The target was a riboflavin kinase domain-containing protein from Cyanophyceae, possibly a single domain of it.

Target sequence: MTSLRWHSAVLLAGHGVASGQALDRAEPRLSPYPKGTIAMQTPFFAALGLDLSPYWPGTLNLSFSPAELQLTNADYLFPDLEWTDLHPPETFSFWKVRLRSVGLLDFDVPGLVYRPHPETKIRHWQNTSVLEILAPYLDGVCLGQRLEIGVNPDAIKVLDSSLS

Starting nanobody, numbered sequentially along the chain: QVQLQESGGGLVQPGGSLRLSCIASGRTSSINLMGWFRQVPGKERTFVSGIMLRSGSTYYVNSVKGRFTISRDRAKNTVYLQMNSLKPEDTAVYYCAALSSAEMEFYWGQGTQVTVSS

All structures and changes in binding described here were computed, not measured.

## Round 1: Position 33

Binding was evaluated for L33F, a swap in the binder's CDR1 that was predicted to hurt it badly. Leu33 had rested against Ala47 and Leu48, both helical residues of the target. With phenylalanine there, no reliable complex emerged. The position remained hydrophobic, so the likely difficulty was shape: a larger, rigid ring may not have fitted where the branched leucine did.

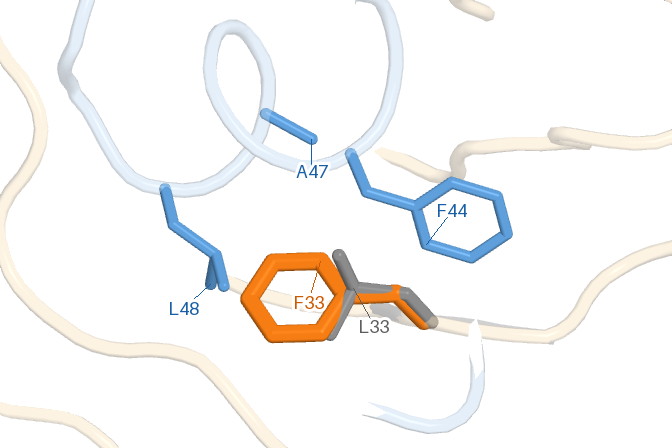
L33F is overlaid on the parent's pose near target Phe44, Ala47 and Leu48, with the old side chain gray, the new one orange and the target blue. Each close-up shows one of several predicted models, with close polar atoms joined by dashes; the discussion ignores those that don't recur across predictions.

## Round 2: Positions 52, 57, 59 and 99

Upon M52L, S57G, Y59S and L99E, the modelled complex formed far less readily, and its geometry was uncertain. In the parent sequence, Met52 lay against target Glu82 and Ser57 grazed Asp80. Tyr59 covered target Leu48, Phe78 and Pro79 and hydrogen-bonded to the backbone of Pro79 and Asp80, while Leu99 met Pro43, Phe44 and Ala47. Losing the aromatic ring and placing a charge against a nonpolar patch were both plausible costs, but their effects could not be separated.

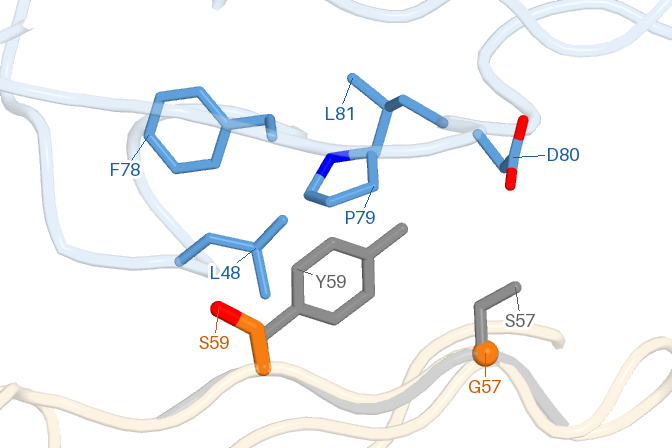
Y59S and S57G are superimposed on the parent's pose beside target Leu48, Phe78, Pro79, Asp80 and Leu81.

## Round 3: Positions 59 and 99

Predicted binding under Y59W and L99H was severely impaired, with no dependable placement of the binder. Tryptophan kept an aromatic ring at binder position 59, but added bulk and lacked the hydroxyl suited to bonding with the target's backbone at Pro79 and Asp80. Histidine brought polar nitrogens to where Leu99 had met target Pro43, Phe44 and Ala47. Either swap could have been responsible.

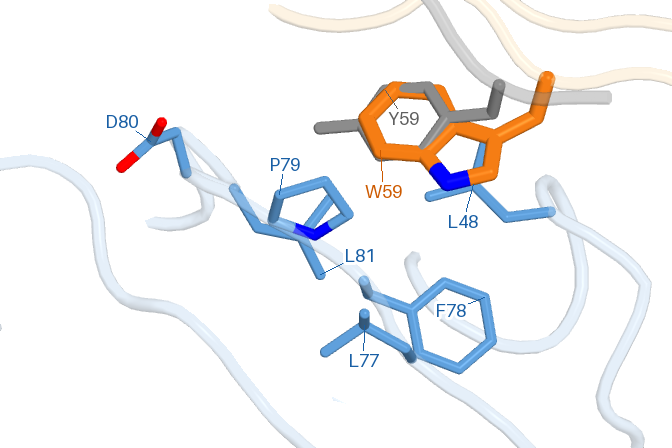
Y59W is shown with target Leu48 and the stretch from Leu77 to Leu81.

## Round 4: Position 54

With R54Y, predicted affinity for the target worsened. Arg54, in the binder's CDR2, had formed salt bridges with target Glu82 and Asp85, whereas Tyr54 made no lasting contact. This single swap suggested that a long, positively charged side chain suited these acidic residues better than a neutral ring. The parent sequence was retained.

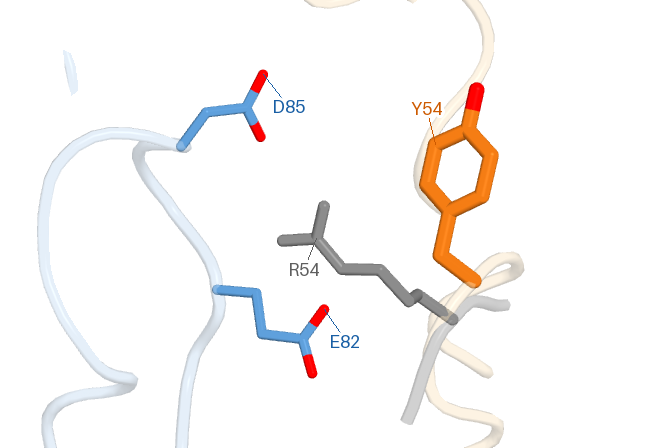
R54Y is shown with target Glu82 and Asp85.

## Round 5: Positions 55, 57, 101 and 106

Binding was evaluated for S55D, S57A, S101G and F106Y, which together weakened it greatly in the prediction and left the complex poorly defined. The binder's Ser55 had hydrogen-bonded to target Glu82, so aspartate there may have set two negative charges against each other. Glycine removed the side chain that touched target Phe44. The other swaps altered a faint contact with Asp80 and added a hydroxyl to the ring lying on Ala47. No swap could be singled out.

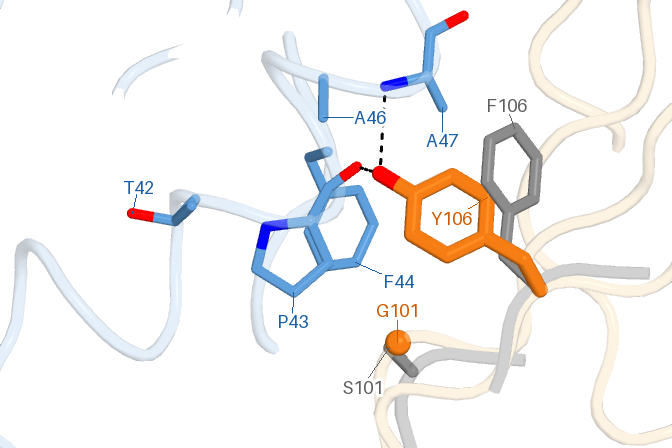
F106Y and S101G appear beside target Thr42, Pro43, Phe44, Ala46 and Ala47.

## Round 6: Position 106

Upon F106R, the complex was predicted to form more readily. Phe106, in the binder's CDR3, had leaned on target Ala47. Arg106 kept that contact, extended it to Ala46 and hydrogen-bonded to the Ala46 backbone. Arginine can lay its hydrocarbon stem over small side chains while its tip donates to a carbonyl, and that combination probably explained the gain. This variant became the parent sequence.

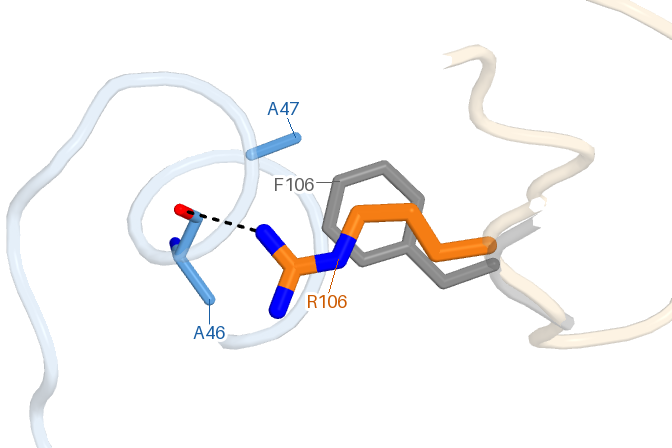
F106R is shown against target Ala46 and Ala47.

## Round 7: Positions 33, 54, 55 and 57

Under L33N, R54K, S55T and S57L, computed binding was heavily impaired and no trustworthy arrangement was found. Asparagine put a polar amide where the binder's Leu33 had met target Ala47 and Leu48. Lysine kept the charge of Arg54, then paired with target Asp85, but not its broad guanidinium group. Threonine added a branch to the residue bonding with Glu82, and leucine enlarged one that only brushed Pro79 and Asp80. Any of these might have contributed.

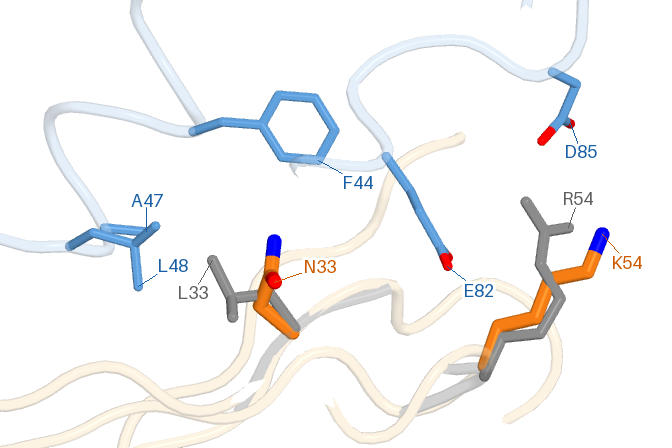
L33N and R54K are overlaid on the parent's pose with target Phe44, Ala47, Leu48, Glu82 and Asp85.

## Round 8: Positions 59, 99, 101 and 106

With Y59V, L99Q, S101D and R106I, predicted affinity worsened sharply, and the binder could not be placed with confidence. Valine lacked the reach and hydroxyl that Tyr59 had used around target Pro79. Glutamine and aspartate brought polarity and charge to the nonpolar surface around target Phe44, and isoleucine could not reproduce the bond from Arg106 to the Ala46 backbone. The loss may have been cumulative.

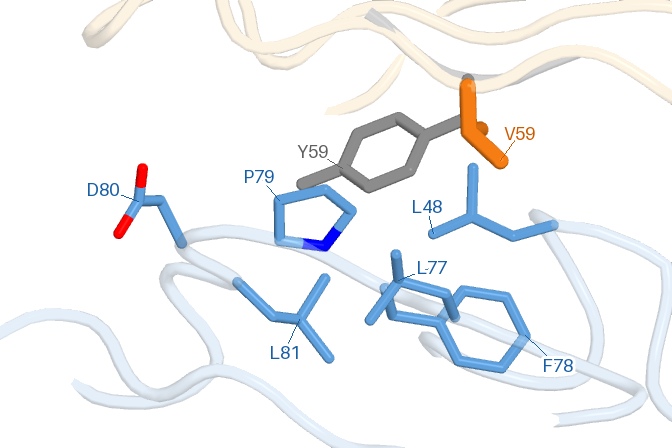
Y59V is laid onto the parent's pose near target Leu48 and Leu77 through Leu81.

## Round 9: Position 50

Binding was evaluated for G50A, which neither helped nor hurt it appreciably in the prediction. The binder's Gly50 had only skimmed target Leu48, and Ala50 lightly touched both Ala47 and Leu48. There appeared to be room for a methyl group, but little to gain from it. The swap was not carried forward.

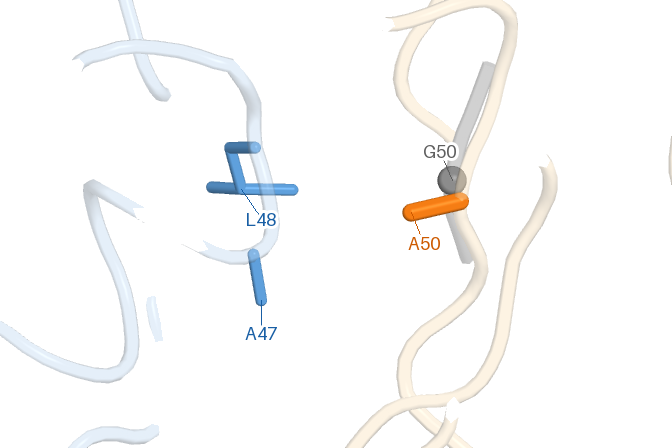
G50A is shown next to target Ala47 and Leu48.

## Round 10: Positions 104 and 106

Upon M104R and R106Q, the modelled complex formed more readily. The binder's Met104 had lain on target Pro43, whereas Arg104 reached Met40. Gln106 stayed against target Ala47 but gave up the contact and backbone hydrogen bond with Ala46, so that bond was evidently dispensable in this setting. The new contact with Met40 may have compensated, although neither swap was tested alone. Both entered the parent sequence.

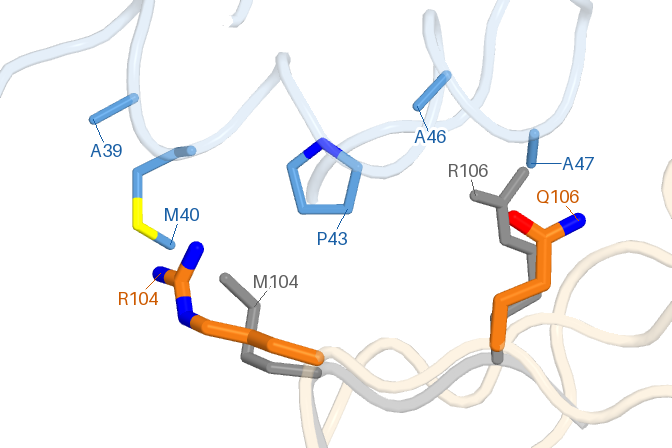
M104R and R106Q are shown with target Ala39, Met40, Pro43, Ala46 and Ala47.

## Round 11: Positions 59, 99, 101 and 104

Predicted binding under Y59P, L99R, S101G and R104V was greatly impaired, and the model settled on no credible complex. Proline removed the aromatic contacts and hydrogen bonds of the binder's Tyr59 and may have distorted its backbone. Arginine placed a charge where Leu99 had met target Pro43, Phe44 and Ala47. The remaining swaps shortened the side chains that had reached target Phe44 and Met40. Their individual costs were unknown.

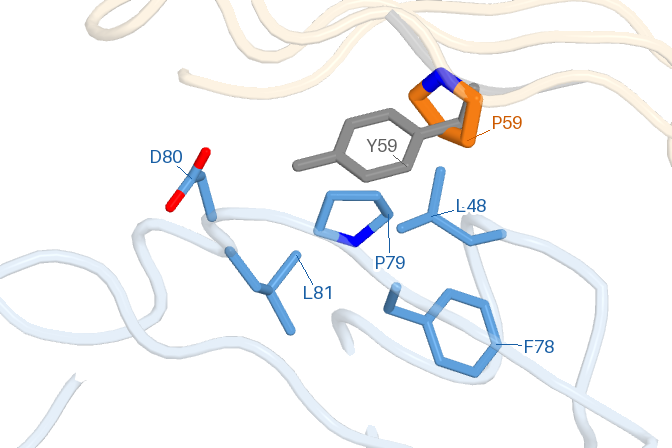
Y59P is superimposed on the parent's pose beside target Leu48, Phe78, Pro79, Asp80 and Leu81.

## Round 12: Positions 52, 57, 100 and 103

With M52L, S57T, S100D and E103T, predicted affinity improved. The binder's Leu52 lay against target Glu82 as methionine had, and Thr57 only brushed Pro79 and Asp80. Positions 100 and 103 had no persistent target contact before or after. The clearer changes lay elsewhere in the binder: Asn32 gained a hydrogen bond to target Glu82, and Arg104 came to rest on Phe44.

The swaps may therefore have acted indirectly, by adjusting the loops, but the contacts did not reveal which mattered. All four were carried forward. The acceptance of M52L here also made it a less likely culprit in round 2.

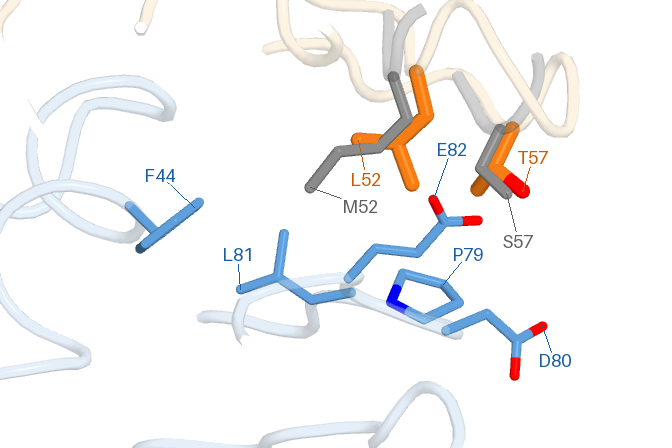
M52L and S57T appear with target Phe44, Pro79, Asp80, Leu81 and Glu82.

## Round 13: Positions 57 and 59

Binding was evaluated for T57I and Y59S, which were predicted to hurt it severely and gave no reliable complex. Isoleucine replaced a binder residue with only glancing contacts at target Pro79 and Asp80. Serine kept a hydroxyl at position 59, but was probably too short to span target Leu48, Phe78 and Pro79 or reach the Pro79 backbone. Losing Tyr59 seemed the likelier cause, though crowding by Ile57 could not be excluded.

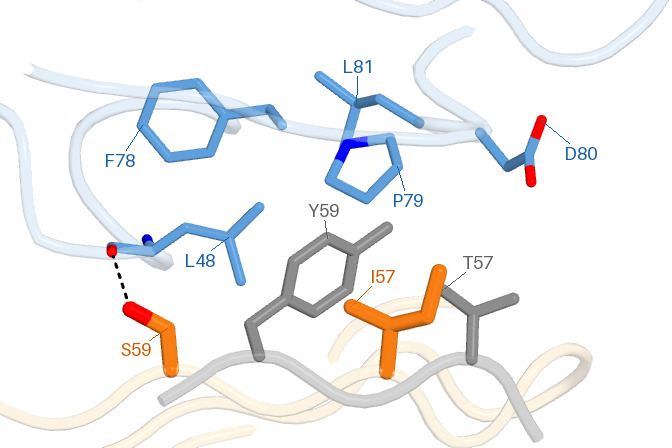
Y59S and T57I are shown near target Leu48, Phe78, Pro79, Asp80 and Leu81.

## Round 14: Positions 52, 54, 55 and 59

Upon L52H, R54L, S55K and Y59L, the predicted complex formed much less readily and its arrangement was unresolved. The binder's Leu52, Arg54 and Ser55 had all converged on target Glu82, through close packing, a salt bridge and a hydrogen bond, respectively. Leucine at 54 could not pair with the acid, and any charge supplied by Lys55 did not rescue the set. Leu59 also lacked tyrosine's ring and hydroxyl, so the loss could not be assigned to the Glu82 site alone.

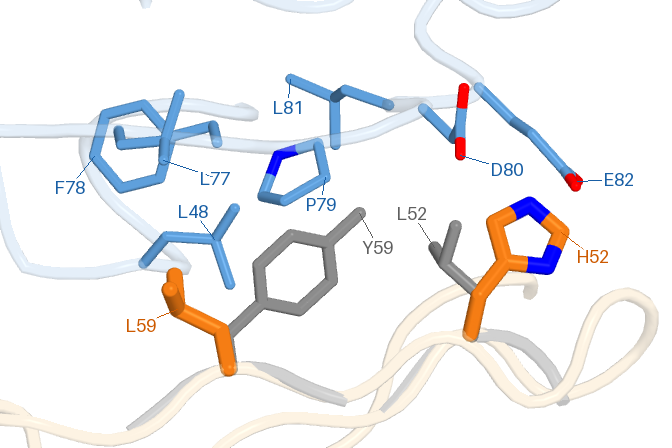
Y59L and L52H are overlaid on the parent's pose with target Leu48 and Leu77 through Glu82.

## Round 15: Positions 54 and 55

Under R54K and S55P, computed binding was strongly impaired. The binder's Arg54 had formed a salt bridge with target Glu82, and Ser55 had hydrogen-bonded to it, but Lys54 and Pro55 merely grazed that residue. The bond from the binder's Asn32 to Glu82 vanished too. Keeping a positive charge was thus insufficient in this pair. Proline, which donates no hydrogen bond and restricts the backbone, may have reshaped the loop, or lysine may have been a poor substitute in itself.

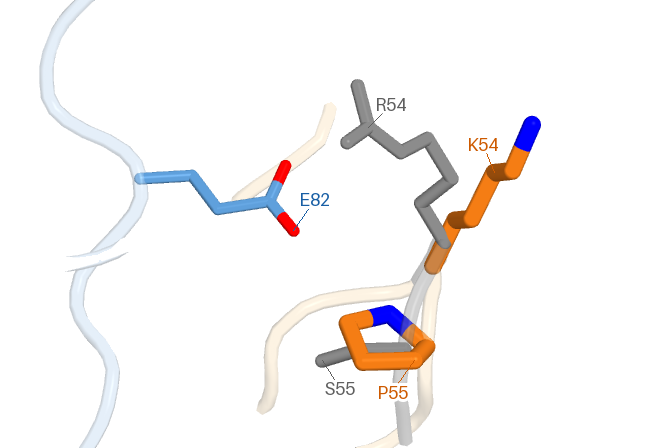
R54K and S55P are shown with target Glu82.

## The final design

The best design was the parent sequence from round 12, which differed from the start by M52L, S57T, S100D, E103T, M104R and F106Q. Its predicted binding was far better than that of the starting nanobody, and its interface was modelled with confidence.

Final sequence: QVQLQESGGGLVQPGGSLRLSCIASGRTSSINLMGWFRQVPGKERTFVSGILLRSGTTYYVNSVKGRFTISRDRAKNTVYLQMNSLKPEDTAVYYCAALDSATREQYWGQGTQVTVSS

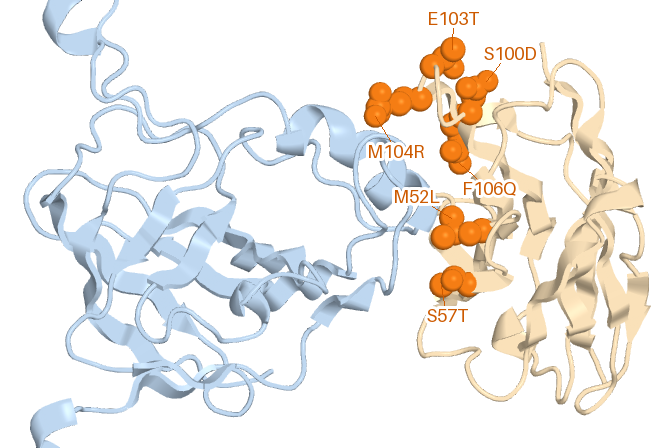
The whole final complex is shown with the target pale blue, the binder pale orange and the side chains that differ from the start as orange spheres.

## What the predictions favored

On the target's helical surface from Pro43 to Leu48, the predictions favored closely fitting nonpolar side chains. The binder supplied Leu33 and Leu99, supported by framework Phe37 and Phe47, with a small Ser101 against target Phe44. Alongside this patch, long side chains with polar tips did well. In the final model, the binder's Gln106 lay on Ala47, while Arg104 covered Met40, Pro43 and Phe44 and hydrogen-bonded to the backbone of Met40 and Trp83.

Around target Leu48, Phe78 and Pro79, the favored binder residue was Tyr59, which combined an aromatic face with a backbone hydrogen bond. Target Glu82 was best served by a positive charge and hydrogen-bond donors, provided by the binder's Arg54, Ser55 and Asn32, with Leu52 alongside.

The clearest things to avoid were phenylalanine at binder position 33 and tyrosine at 54, each unfavorable on its own. The predictions also went against every variant that replaced Tyr59, altered Ser55 or put a polar or charged residue at 99, although those swaps always came with others.